# Minibinder variants against a Crp/Fnr family transcriptional regulator

The target is a Crp/Fnr family transcriptional regulator.

Target sequence: MAALDRSLISPLPLFQGLAPDEQSEILRDARSSRYAKDSTIFAQEAEAHSFFVLIAGHIRVVRTTPDGQQVIARYISEGEIFGVAAALGRTTYPASAVAAVDCVVLAWPNALWPDLYRRFPVFGAATYRTVGSRLQETQTRVVEMSTEQVEQRVAHALLRLVNQTGRKTDSGIEIDFPISRQHIAEMTGTTLHTVSRLLSKWEENGIIVSGRQRVTVKDAHRLVVLAETGKRTDRHRSPRMANSSSTRKSPSST

Starting binder: MTPRQRREYRRLLAKLYRIFRKVLDAIRRVPPPGEIQRLIEQWLEPLRQLSRVWGNPAIASLLGAL

Folding the sequences together gives this model.
Amino acid sequence: MAALDRSLISPLPLFQGLAPDEQSEILRDARSSRYAKDSTIFAQEAEAHSFFVLIAGHIRVVRTTPDGQQVIARYISEGEIFGVAAALGRTTYPASAVAAVDCVVLAWPNALWPDLYRRFPVFGAATYRTVGSRLQETQTRVVEMSTEQVEQRVAHALLRLVNQTGRKTDSGIEIDFPISRQHIAEMTGTTLHTVSRLLSKWEENGIIVSGRQRVTVKDAHRLVVLAETGKRTDRHRSPRMANSSSTRKSPSST
Amino acid sequence: MTPRQRREYRRLLAKLYRIFRKVLDAIRRVPPPGEIQRLIEQWLEPLRQLSRVWGNPAIASLLGAL
């Protein structure tokens, strides 16, 4: 098999602490794979044989509860490591990874993790910084689900997606992959009905544009206000109402 | 939230922040994987307590995905 080109990883933050020959060396044990939109890279509770880096596309990380409900833990962006069971001392995947669009990934055998960590400590450190970011985000979202109104949670979710993967367009900042109202419900611990009502209201008020599995934030400022205050800010409403805000209650204010 | 719930919530947050700083400090040292894994399990404990206090099933599923 022809060697993978170092250019696949050289611009990625995960690998930027490695010298060019180290990047070539770590790639020797990798395989590239393509996954079509909506296909599963790995399933929840499956034996963890590999860890991965996303080269192109977007991945949805989903956990199904014992009662059959789906919760979206996060989306994986280009350049991120995922499926890191070995790094966390696990033998199975705790959630499913599903392609949100057509994806290209690099895969390494999990058995190599201890050796790669030892041989490339900068790569190991970068991997655990990614894990740390995900733990911090999870902590923030747990706090949101415990203390915030559903409108605040949905606004935070959209802002997170835009900050992670937003693409500037003529009409605003678009989330750069197909996302349904059901997916947003699964991210925020609420129902499709509630998300649909909120998004329709926000579209009527000029805050977003919502299409078939596409969401664009037209007015990010108003969405930020909704996320921070839990009450609507409608730019075509009375000016008297526009500056009224409640004290923000956010446990993530460290 | 009741005042009691608010106090417990703040207590759990302080514990989370303190343990998470230990995780970040360990990452900077690039320690054996077992040390990082143990610190993450210590961090998960107050999150599980928070999940039980508020009883939101989406929280439990979110934590299970870690």
């Amino acid at each position: 098999m022809a060697a993978l080109d170092r250019s696949l990883i050289s611009p990625l933050p995960l690998f930027q602490g490695l010298a060019p020959d180290e990047q070539s060396e770590i790639l020797r044990d990798a395989r590239s794979s393509r996954y079509a939109k909506d296909s599963t890279i790995f399933a929840q509770e499956a034996e963890a044989h590999s860890f991965f880096v996303l080269i192109a596309g977007h991945i949805r990380v989903v956990r199904t509860t014992p009662d059959g409900q789906q919760v979206i833990a996060r989306y994986i962006s280009e350049g991120e490591i995922f499926g890191v069971a070995a790094a966390l001392g696990r033998t199975t995947y705790p959630a499913s990874a599903v392609a949100a669009v057509d994806c290209v990934v690099l895969a390494w055998p999990n058995a190599l993790w201890p050796d790669l960590y030892r041989r490339f400590p900068v790569f190991g450190a970068a991997t655990y910084r990614t894990v740390g970011s995900r733990l911090q985000e999870t902590q923030t979202r747990v706090v949101e689900m415990s203390t915030e109104q559903v409108e605040q949670r949905v606004a935070h979710a959209l802002l997170r997606l835009v900050n992670q993967t937003g693409r500037k367009t003529d009409s605003g900042i678009e989330i750069d992959f197909p996302i349904s109202r059901q997916h947003i419900a699964e991210m925020t611990g609420t129902t499709l009905h509630t998300v649909s009502r909120l998004l329709s209201k926000w579209e009527e008020n000029g805050i977003i544009v919502s299409g078939r599995q596409r969401v664009t934030v037209k007015d990010a400022h108003r969405l930020v206000v909704l996320a921070e205050t839990g009450k609507r800010t409608d730019r075509h409403r009375s000016p008297r109402m526009a500056n009224s805000s409640s004290t923000r209650k956010s446990p993530s204010s460290t | 939230m009741t005042p009691r719930q608010r106090r417990e919530y703040r207590r759990l947050l302080a514990k989370l922040y303190r343990i998470f700083r230990k995780v970040l400090d360990a990452i900077r040292r690039v320690p054996p994987p077992g040390e990082i894994q143990r610190l993450i399990e210590q961090w998960l404990e107050p999150l599980r307590q928070l999940s039980r206090v508020w009883g939101n099933p989406a929280i439990a599923s979110l934590l299970g995905a870690l």

All structures and effects on binding described here are computed rather than measured.

## Variant 1

Q: The binder's Phe20, in helix 1, rests against the target's Gly132, Leu135 and Gln136, while Ile36, in helix 2, meets target Tyr128. In which direction do Phe20Tyr and Ile36Val push binding?

A: Nowhere; predicted binding stays put, and neither mutation is kept. Tyr20 loses target Leu135 but holds its other partners, and Val36 still reaches Tyr128. Both mutations are conservative, which probably explains the tolerance.

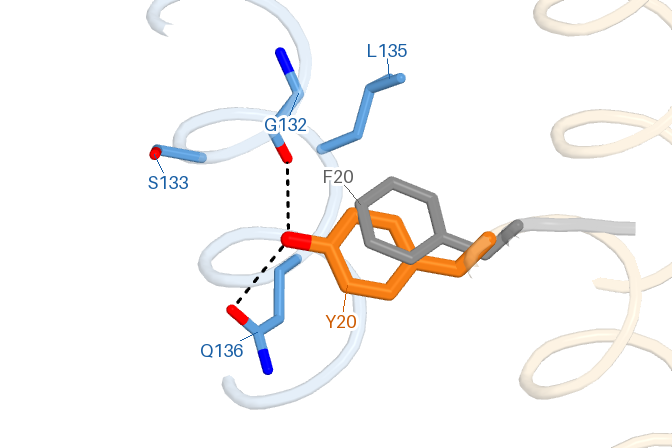
Phe20Tyr, with the old side chain in gray, the new one in orange, and target Gly132, Leu135 and Gln136 in blue. These views use one predicted model apiece and draw its polar contacts as dashes; some don't hold up in repeat predictions, and the text doesn't count them.

## Variant 2

Q: Binder Leu16 touches target Gln139, Gln37 hydrogen-bonds to the target's Ala87 backbone and contacts its Leu88, and loop residue Asn56 grazes target Met145. Are Leu16His, Gln37Leu and Asn56Phe worth making?

A: Probably not; binding is predicted to fall sharply. The binder cannot be placed reliably, so its new contacts are unknown. One possible cause is that a leucine side chain cannot make glutamine's hydrogen bond.

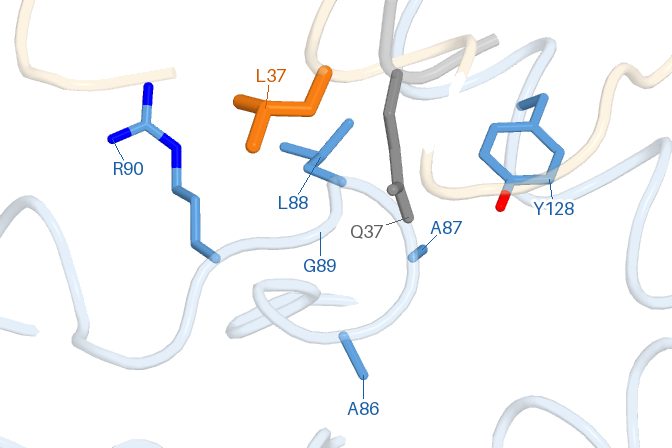
Gln37Leu beside target Ala87, Leu88 and Gly89.

## Variant 3

Q: Binder Gln37 engages target Ala87 and Leu88. The binder's terminal Leu66 lies against target Leu135 and Thr138, its backbone hydrogen-bonded to Arg90. Do Gln37Phe and Leu66Asp make the binder stick better?

A: No, predicted binding is much worse, and no dependable pose emerges. Losing a hydrogen-bonding side chain and putting a charge beside the target's hydrophobic Leu135 could each contribute.

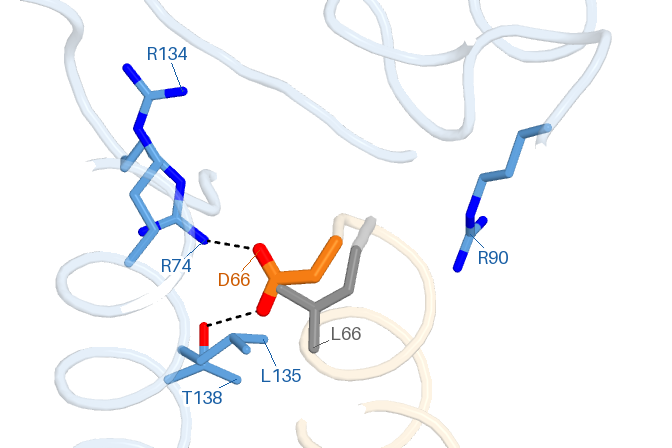
Leu66Asp with target Arg90, Leu135 and Thr138.

## Variant 4

Q: Binder Tyr17, in helix 1, has no consistent partner, and Ala58, in helix 3, touches target Met145. Are Tyr17Arg and Ala58Arg a gain-of-affinity pair?

A: No, modelled affinity is essentially unchanged, and the pair is dropped. Arg17 also finds no steady partner. Arg58 hydrogen-bonds to the target's Gln69 and meets its Val71 and Gly189, but the cost of immobilizing a long, flexible side chain may offset those contacts.

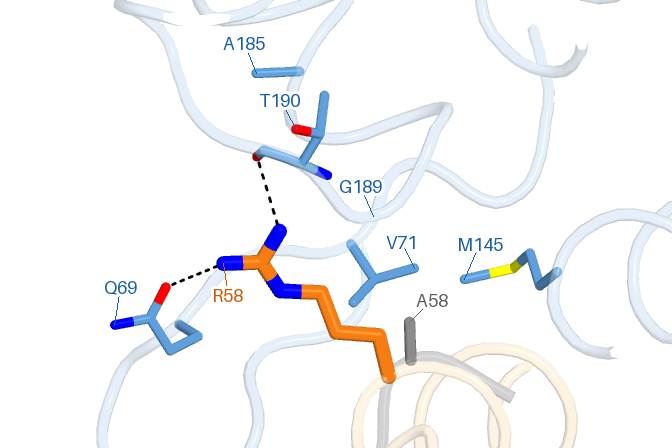
Ala58Arg among target Gln69, Val71, Met145 and Gly189.

## Variant 5

Q: Binder Leu13 only brushes target Val143, and loop residue Val30 sits against target Tyr117 and Pro121. Which way do Leu13Lys and Val30Met move binding?

A: Neither way appreciably, by prediction, so the starting design stands. Lys13 makes no lasting contact, while Met30 keeps valine's partners and adds target Ala125. Both positions seem peripheral enough in this pose to accept these side chains.

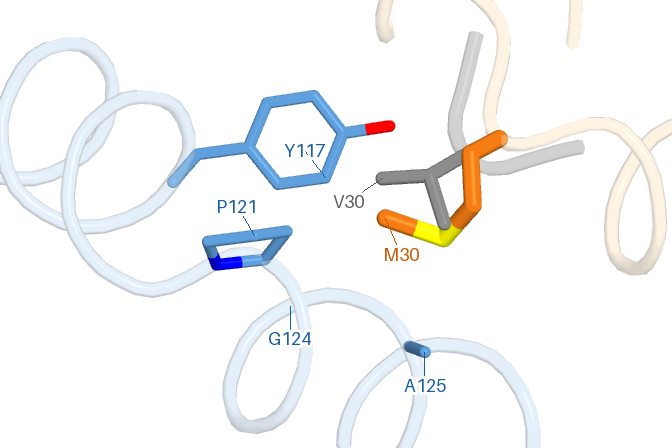
Val30Met near target Tyr117, Pro121 and Ala125.

## Variant 6

Q: Neither Arg6 nor Tyr17, both in the binder's first helix, touches the target consistently. Is it worth trying Arg6Glu with Tyr17Trp?

A: Probably not; weaker binding is predicted. Glu6 has no steady partner, and Trp17 only skims target Gln136 and Gln139. The contacts do not explain the loss.

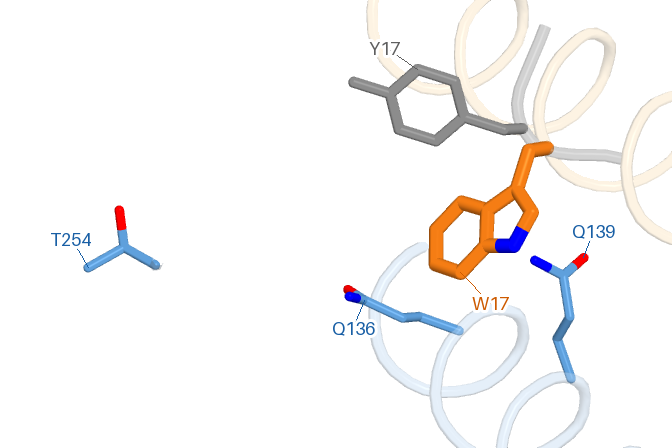
Tyr17Trp with target Gln136 and Gln139.

## Variant 7

Q: Binder Leu47, in helix 2, contacts target Gln139 and Val142. In helix 3, Ile59 meets target Val142 and Met145, and Ser61 meets target Val71. Would Leu47Arg, Ile59Tyr and Ser61Glu help the binder hold on?

A: No, they are expected to weaken binding, and the pose becomes uncertain. Charged side chains and a bulky ring plausibly fit poorly against this largely nonpolar surface, though no single mutation can be blamed.

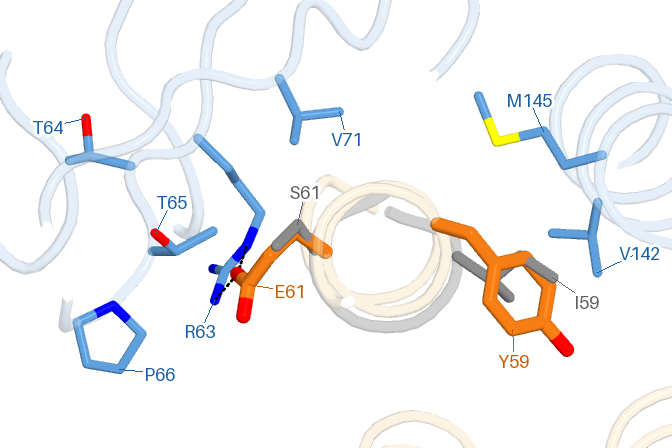
Ser61Glu and Ile59Tyr with target Arg63, Val71, Val142 and Met145.

## Variant 8

Q: Binder Trp54, in helix 2, leans on target Ser146 and hydrogen-bonds to its backbone, while binder Ser61 touches target Val71. Do Trp54Val and Ser61Ala raise affinity?

A: Yes, predicted affinity improves greatly, making this the best design so far. Val54 still touches Ser146 without the hydrogen bond, and binder Tyr9 now reaches that serine too. Ala61 stays on Val71. Alanine suits both a helix and a nonpolar neighbor, and removing the large indole may let the binder settle closer. Either mutation could account for the gain.

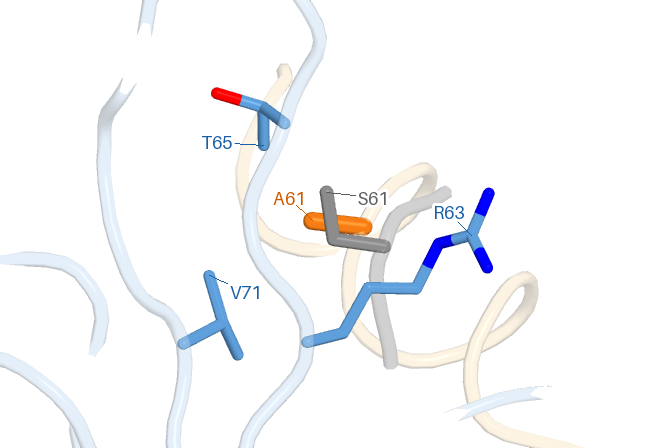
Ser61Ala beside target Arg63, Thr65 and Val71.

## Variant 9

Q: Binder Tyr9 now contacts target Ser146 and Thr147, and Leu47 contacts target Val142. Leu66 touches the target's Thr138 and makes a backbone hydrogen bond to its Arg90. In which direction do Tyr9Val, Leu47Phe and Leu66Gly push binding?

A: Steeply downward, the prediction says. Val9 hardly reaches tyrosine's partners, Phe47 adds target Thr138, and the Gly66 backbone bonds to target Arg134 instead. The binder shifts, and its Leu16 and Gln37 lose their contacts. Trimming both ends while enlarging a central side chain may unseat it.

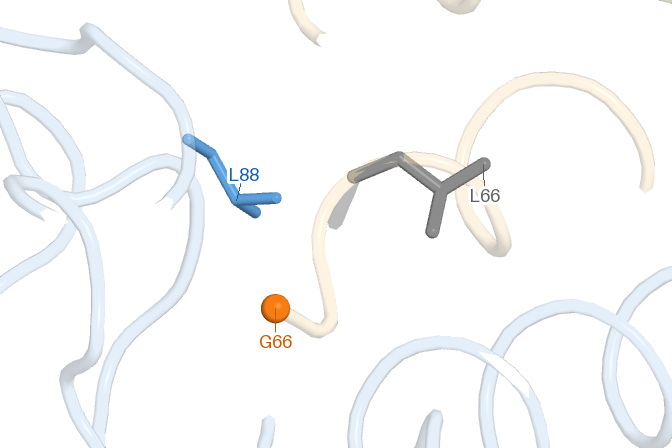
Leu66Gly near target Leu88, with the old binder laid onto the new pose.

## Variant 10

Q: Binder Phe20 covers target Leu135, Gln136 and Gln139, Leu63 grazes target Thr138 and Val142, and Leu66 engages target Arg90 and Thr138. Are Phe20Gly, Leu63Ser and Leu66Thr worth it?

A: Probably, yes. A gain in binding is predicted, and all three are carried forward. The new residues make only light contact: Gly20 with target Leu135 and Gln139, Ser63 with target Arg63, and Thr66 with target Val84, Leu88 and Arg134.

The pose shifts, however. Binder Leu13 and Val23 settle on target Val143 and Leu135, respectively, and Tyr17 hydrogen-bonds to the target's Gln139 backbone, while binder Ile40, Leu47 and Leu62 give up contacts. Removing the phenyl ring may let helix 1 lie closer, although its effect is not isolated.

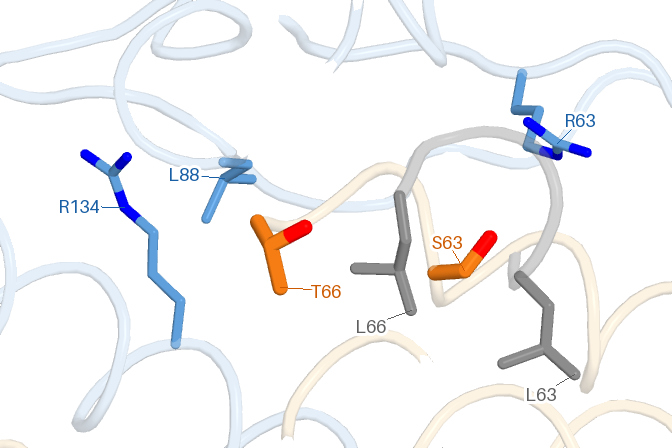
Leu66Thr and Leu63Ser near target Arg63, Leu88 and Arg134, with the old binder superimposed on the new pose.

## Variant 11

Q: Binder Leu16 and Trp43 both touch target Gln139. Trp43, in helix 2, also hydrogen-bonds to it and covers target Leu135 and Thr138. Do Leu16Val and Trp43Tyr make the binder stick better?

A: No, computed binding is far worse. Val16 still touches Gln139, and Tyr43 hydrogen-bonds to both Gln139 and the Leu135 backbone but loses Thr138. The binder moves, breaking the hydrogen bond from its Tyr17. The larger side chains may provide a fit that an added polar contact cannot replace.

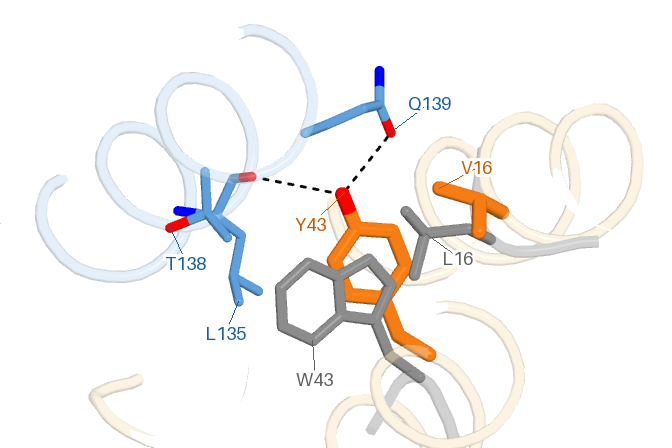
Trp43Tyr and Leu16Val with target Leu135, Thr138 and Gln139.

## Variant 12

Q: Binder Leu16 and Tyr17 both lie against target Gln139, with Tyr17 hydrogen-bonded to its backbone. Is Leu16Glu with Tyr17Phe a gain-of-affinity combination?

A: No, it greatly reduces predicted affinity. Glu16 hydrogen-bonds to Gln139, but binder Trp43 loses its hold on that residue. Phe17, lacking the hydroxyl, touches target Ser244 instead. Disruption of the cluster around Gln139 is the likely cause.

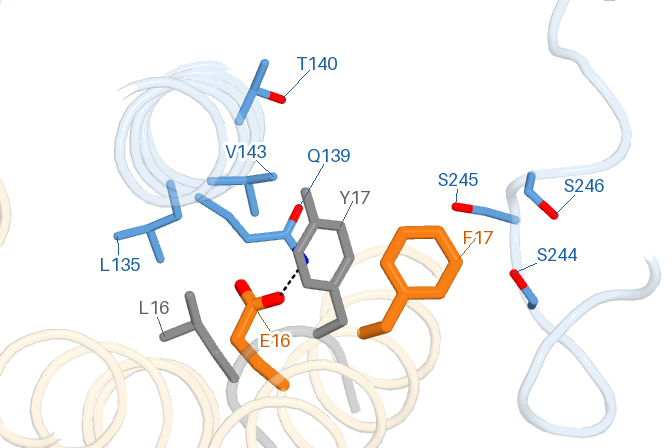
Tyr17Phe and Leu16Glu with target Leu135, Gln139, Val143 and Ser244.

## Variant 13

Q: Binder Leu13 rests on target Val143, and Ala61 fits against target Arg63 and Val71. Where do Leu13His and Ala61Asp take binding?

A: Downward, by prediction. His13 scarcely reaches Val143, while Asp61 keeps alanine's partners and forms a salt bridge with Arg63. That bridge may not repay the lost hydrophobic contact or the cost of placing aspartate, a poor helix former, beside a valine.

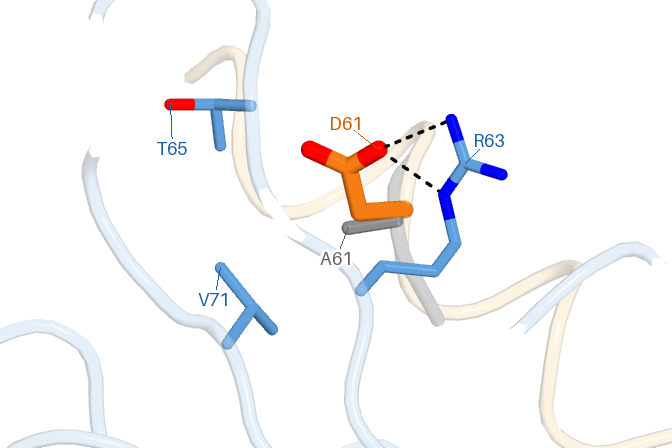
Ala61Asp beside target Arg63, Thr65 and Val71.

## Variant 14

Q: Binder Tyr9 meets target Ser146 and Thr147, Leu16 meets target Gln139, and Ala58 meets target Val71 and Met145. Would Tyr9Phe, Leu16Arg and Ala58Arg pay off?

A: Probably not; a large fall in binding is predicted. Phe9 trades target Thr147 for Val143, Arg16 hydrogen-bonds to target Gln139 and the Leu135 backbone, and Arg58 again bonds to target Gln69. The pose changes, pulling binder Tyr17 and Val23 off their partners. Since Ala58Arg is tolerated in variant 4, the helix 1 mutations are the likelier cause.

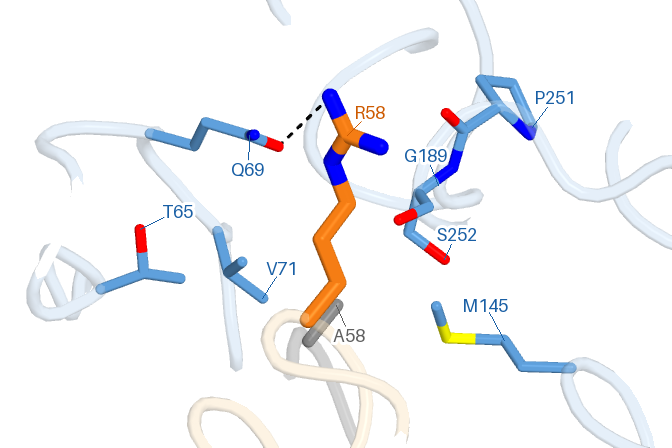
Ala58Arg with target Gln69, Val71, Met145 and Gly189.

## Variant 15

Q: Binder Val30 now touches target Ala125, while Trp43 spans target Leu135, Thr138 and Gln139, hydrogen-bonding to the last. Do Val30Arg and Trp43Gln tighten the binder's grip?

A: No, modelled binding is much weaker. The Arg30 backbone bonds to target Tyr117, but Gln43 only brushes Leu135 and Gln139. The binder shifts, gaining hydrogen bonds near its C-terminus while losing those from its Tyr17 and Gln37. As in variant 11, tryptophan's broad ring appears hard to replace.

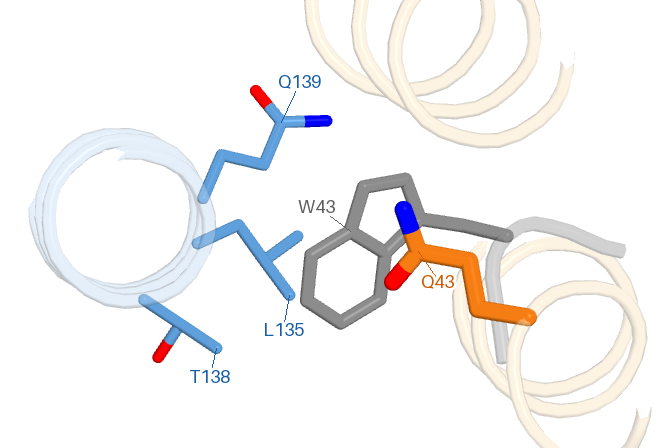
Trp43Gln with target Leu135, Thr138 and Gln139.

## Variant 16

Q: The binder's loop residue Pro31 makes a backbone hydrogen bond to target Tyr117, and Leu50, in helix 2, just reaches target Val142. Are Pro31Ala and Leu50Ile a gain-of-affinity pair?

A: Yes, predicted affinity improves, and this becomes the best design so far. Ala31 only grazes Tyr117, but Ile50 sits against Val142. Binder Pro33 and Ile59 gain target Tyr128 and Ser146, respectively, and binder Ser63 hydrogen-bonds to target Arg63, though Ala58 and Leu62 leave target Met145. Isoleucine's branching may fit better, or a more flexible loop may let the helices adjust.

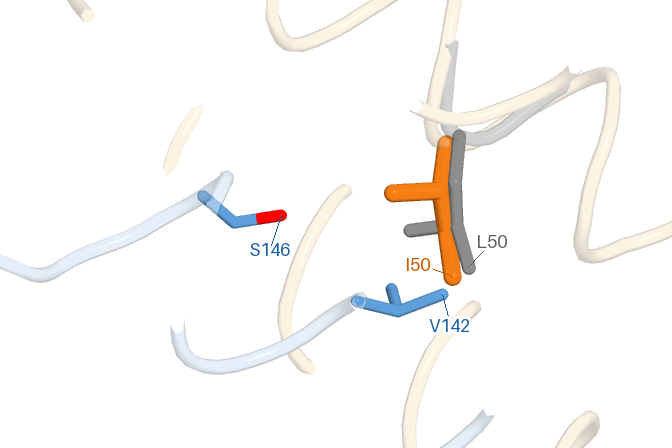
Leu50Ile beside target Val142 and Ser146.

## Variant 17

Q: Binder Ile40, in helix 2, lightly touches target Leu88, Arg90 and Val131, and Asn56 skims target Met145. In which direction do Ile40Tyr and Asn56Trp push binding?

A: Downward in the prediction, so neither is kept. Tyr40 fits against target Leu88, Val131 and Leu135, and Trp56 against Met145. However, binder Val54 and Ile59 lose target Ser146, and Tyr9 loses target Thr147. The bulky rings may prop that end of the interface open.

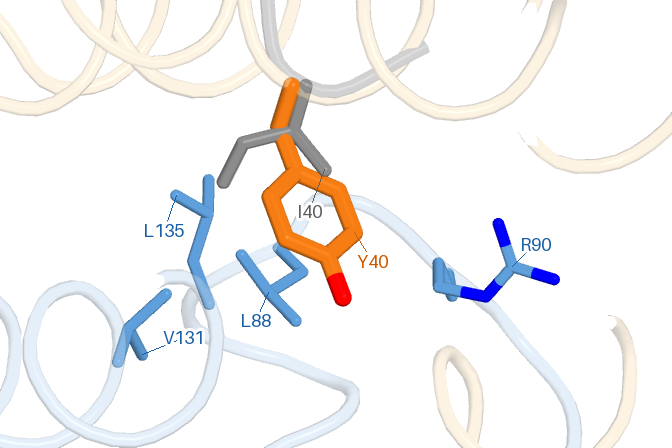
Ile40Tyr among target Leu88, Arg90, Val131 and Leu135.

## The best design overall

Variant 16 ranks highest, with a confidently modelled interface and much better predicted binding than the start. It carries Phe20Gly, Pro31Ala, Leu50Ile, Trp54Val, Ser61Ala, Leu63Ser and Leu66Thr.

Final binder: MTPRQRREYRRLLAKLYRIGRKVLDAIRRVAPPGEIQRLIEQWLEPLRQISRVVGNPAIAALSGAT

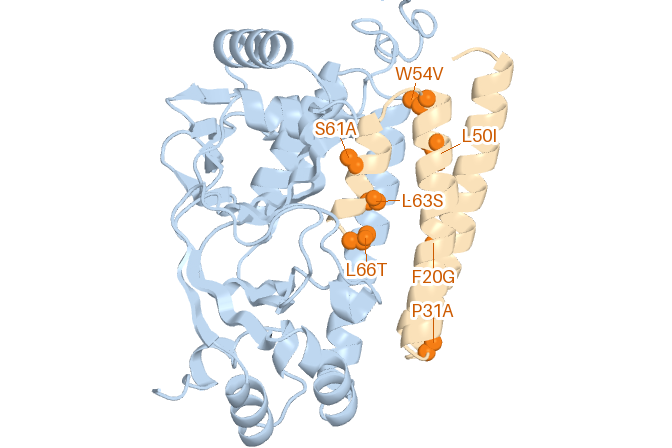
The final complex, with the target in pale blue, the binder in pale orange and side chains that differ from the start as orange spheres.

## What this target wants from a binder

The predictions favor close, mostly hydrophobic packing along the target's helical stretch from Tyr128 to Thr147. Because the mutations come in groups, preferences at single positions are inferences.

At the center, binder Leu16, Tyr17 and Trp43 surround target Gln139. Position 16 appears to need leucine's nonpolar bulk and position 43 a broad ring that donates a hydrogen bond, since every variant replacing either is predicted to bind far worse. On the flanks, the favored designs keep Tyr9 against target Ser146 and Thr147, and Gln37 bonded to the target's Ala87 backbone. Aliphatic side chains at binder positions 47, 50 and 59 suit target Val142.

Elsewhere on the binder, the predictions favor smaller residues in combination: Val54 with Ala61, and Gly20 with Ser63 and Thr66. They disfavor variants with acidic residues at 61, aspartate or glycine at 66, or aromatic rings at 40, 47, 56 or 59. Avoid trading a snug fit for an extra hydrogen bond or salt bridge, as several variants gain one and still lose predicted affinity.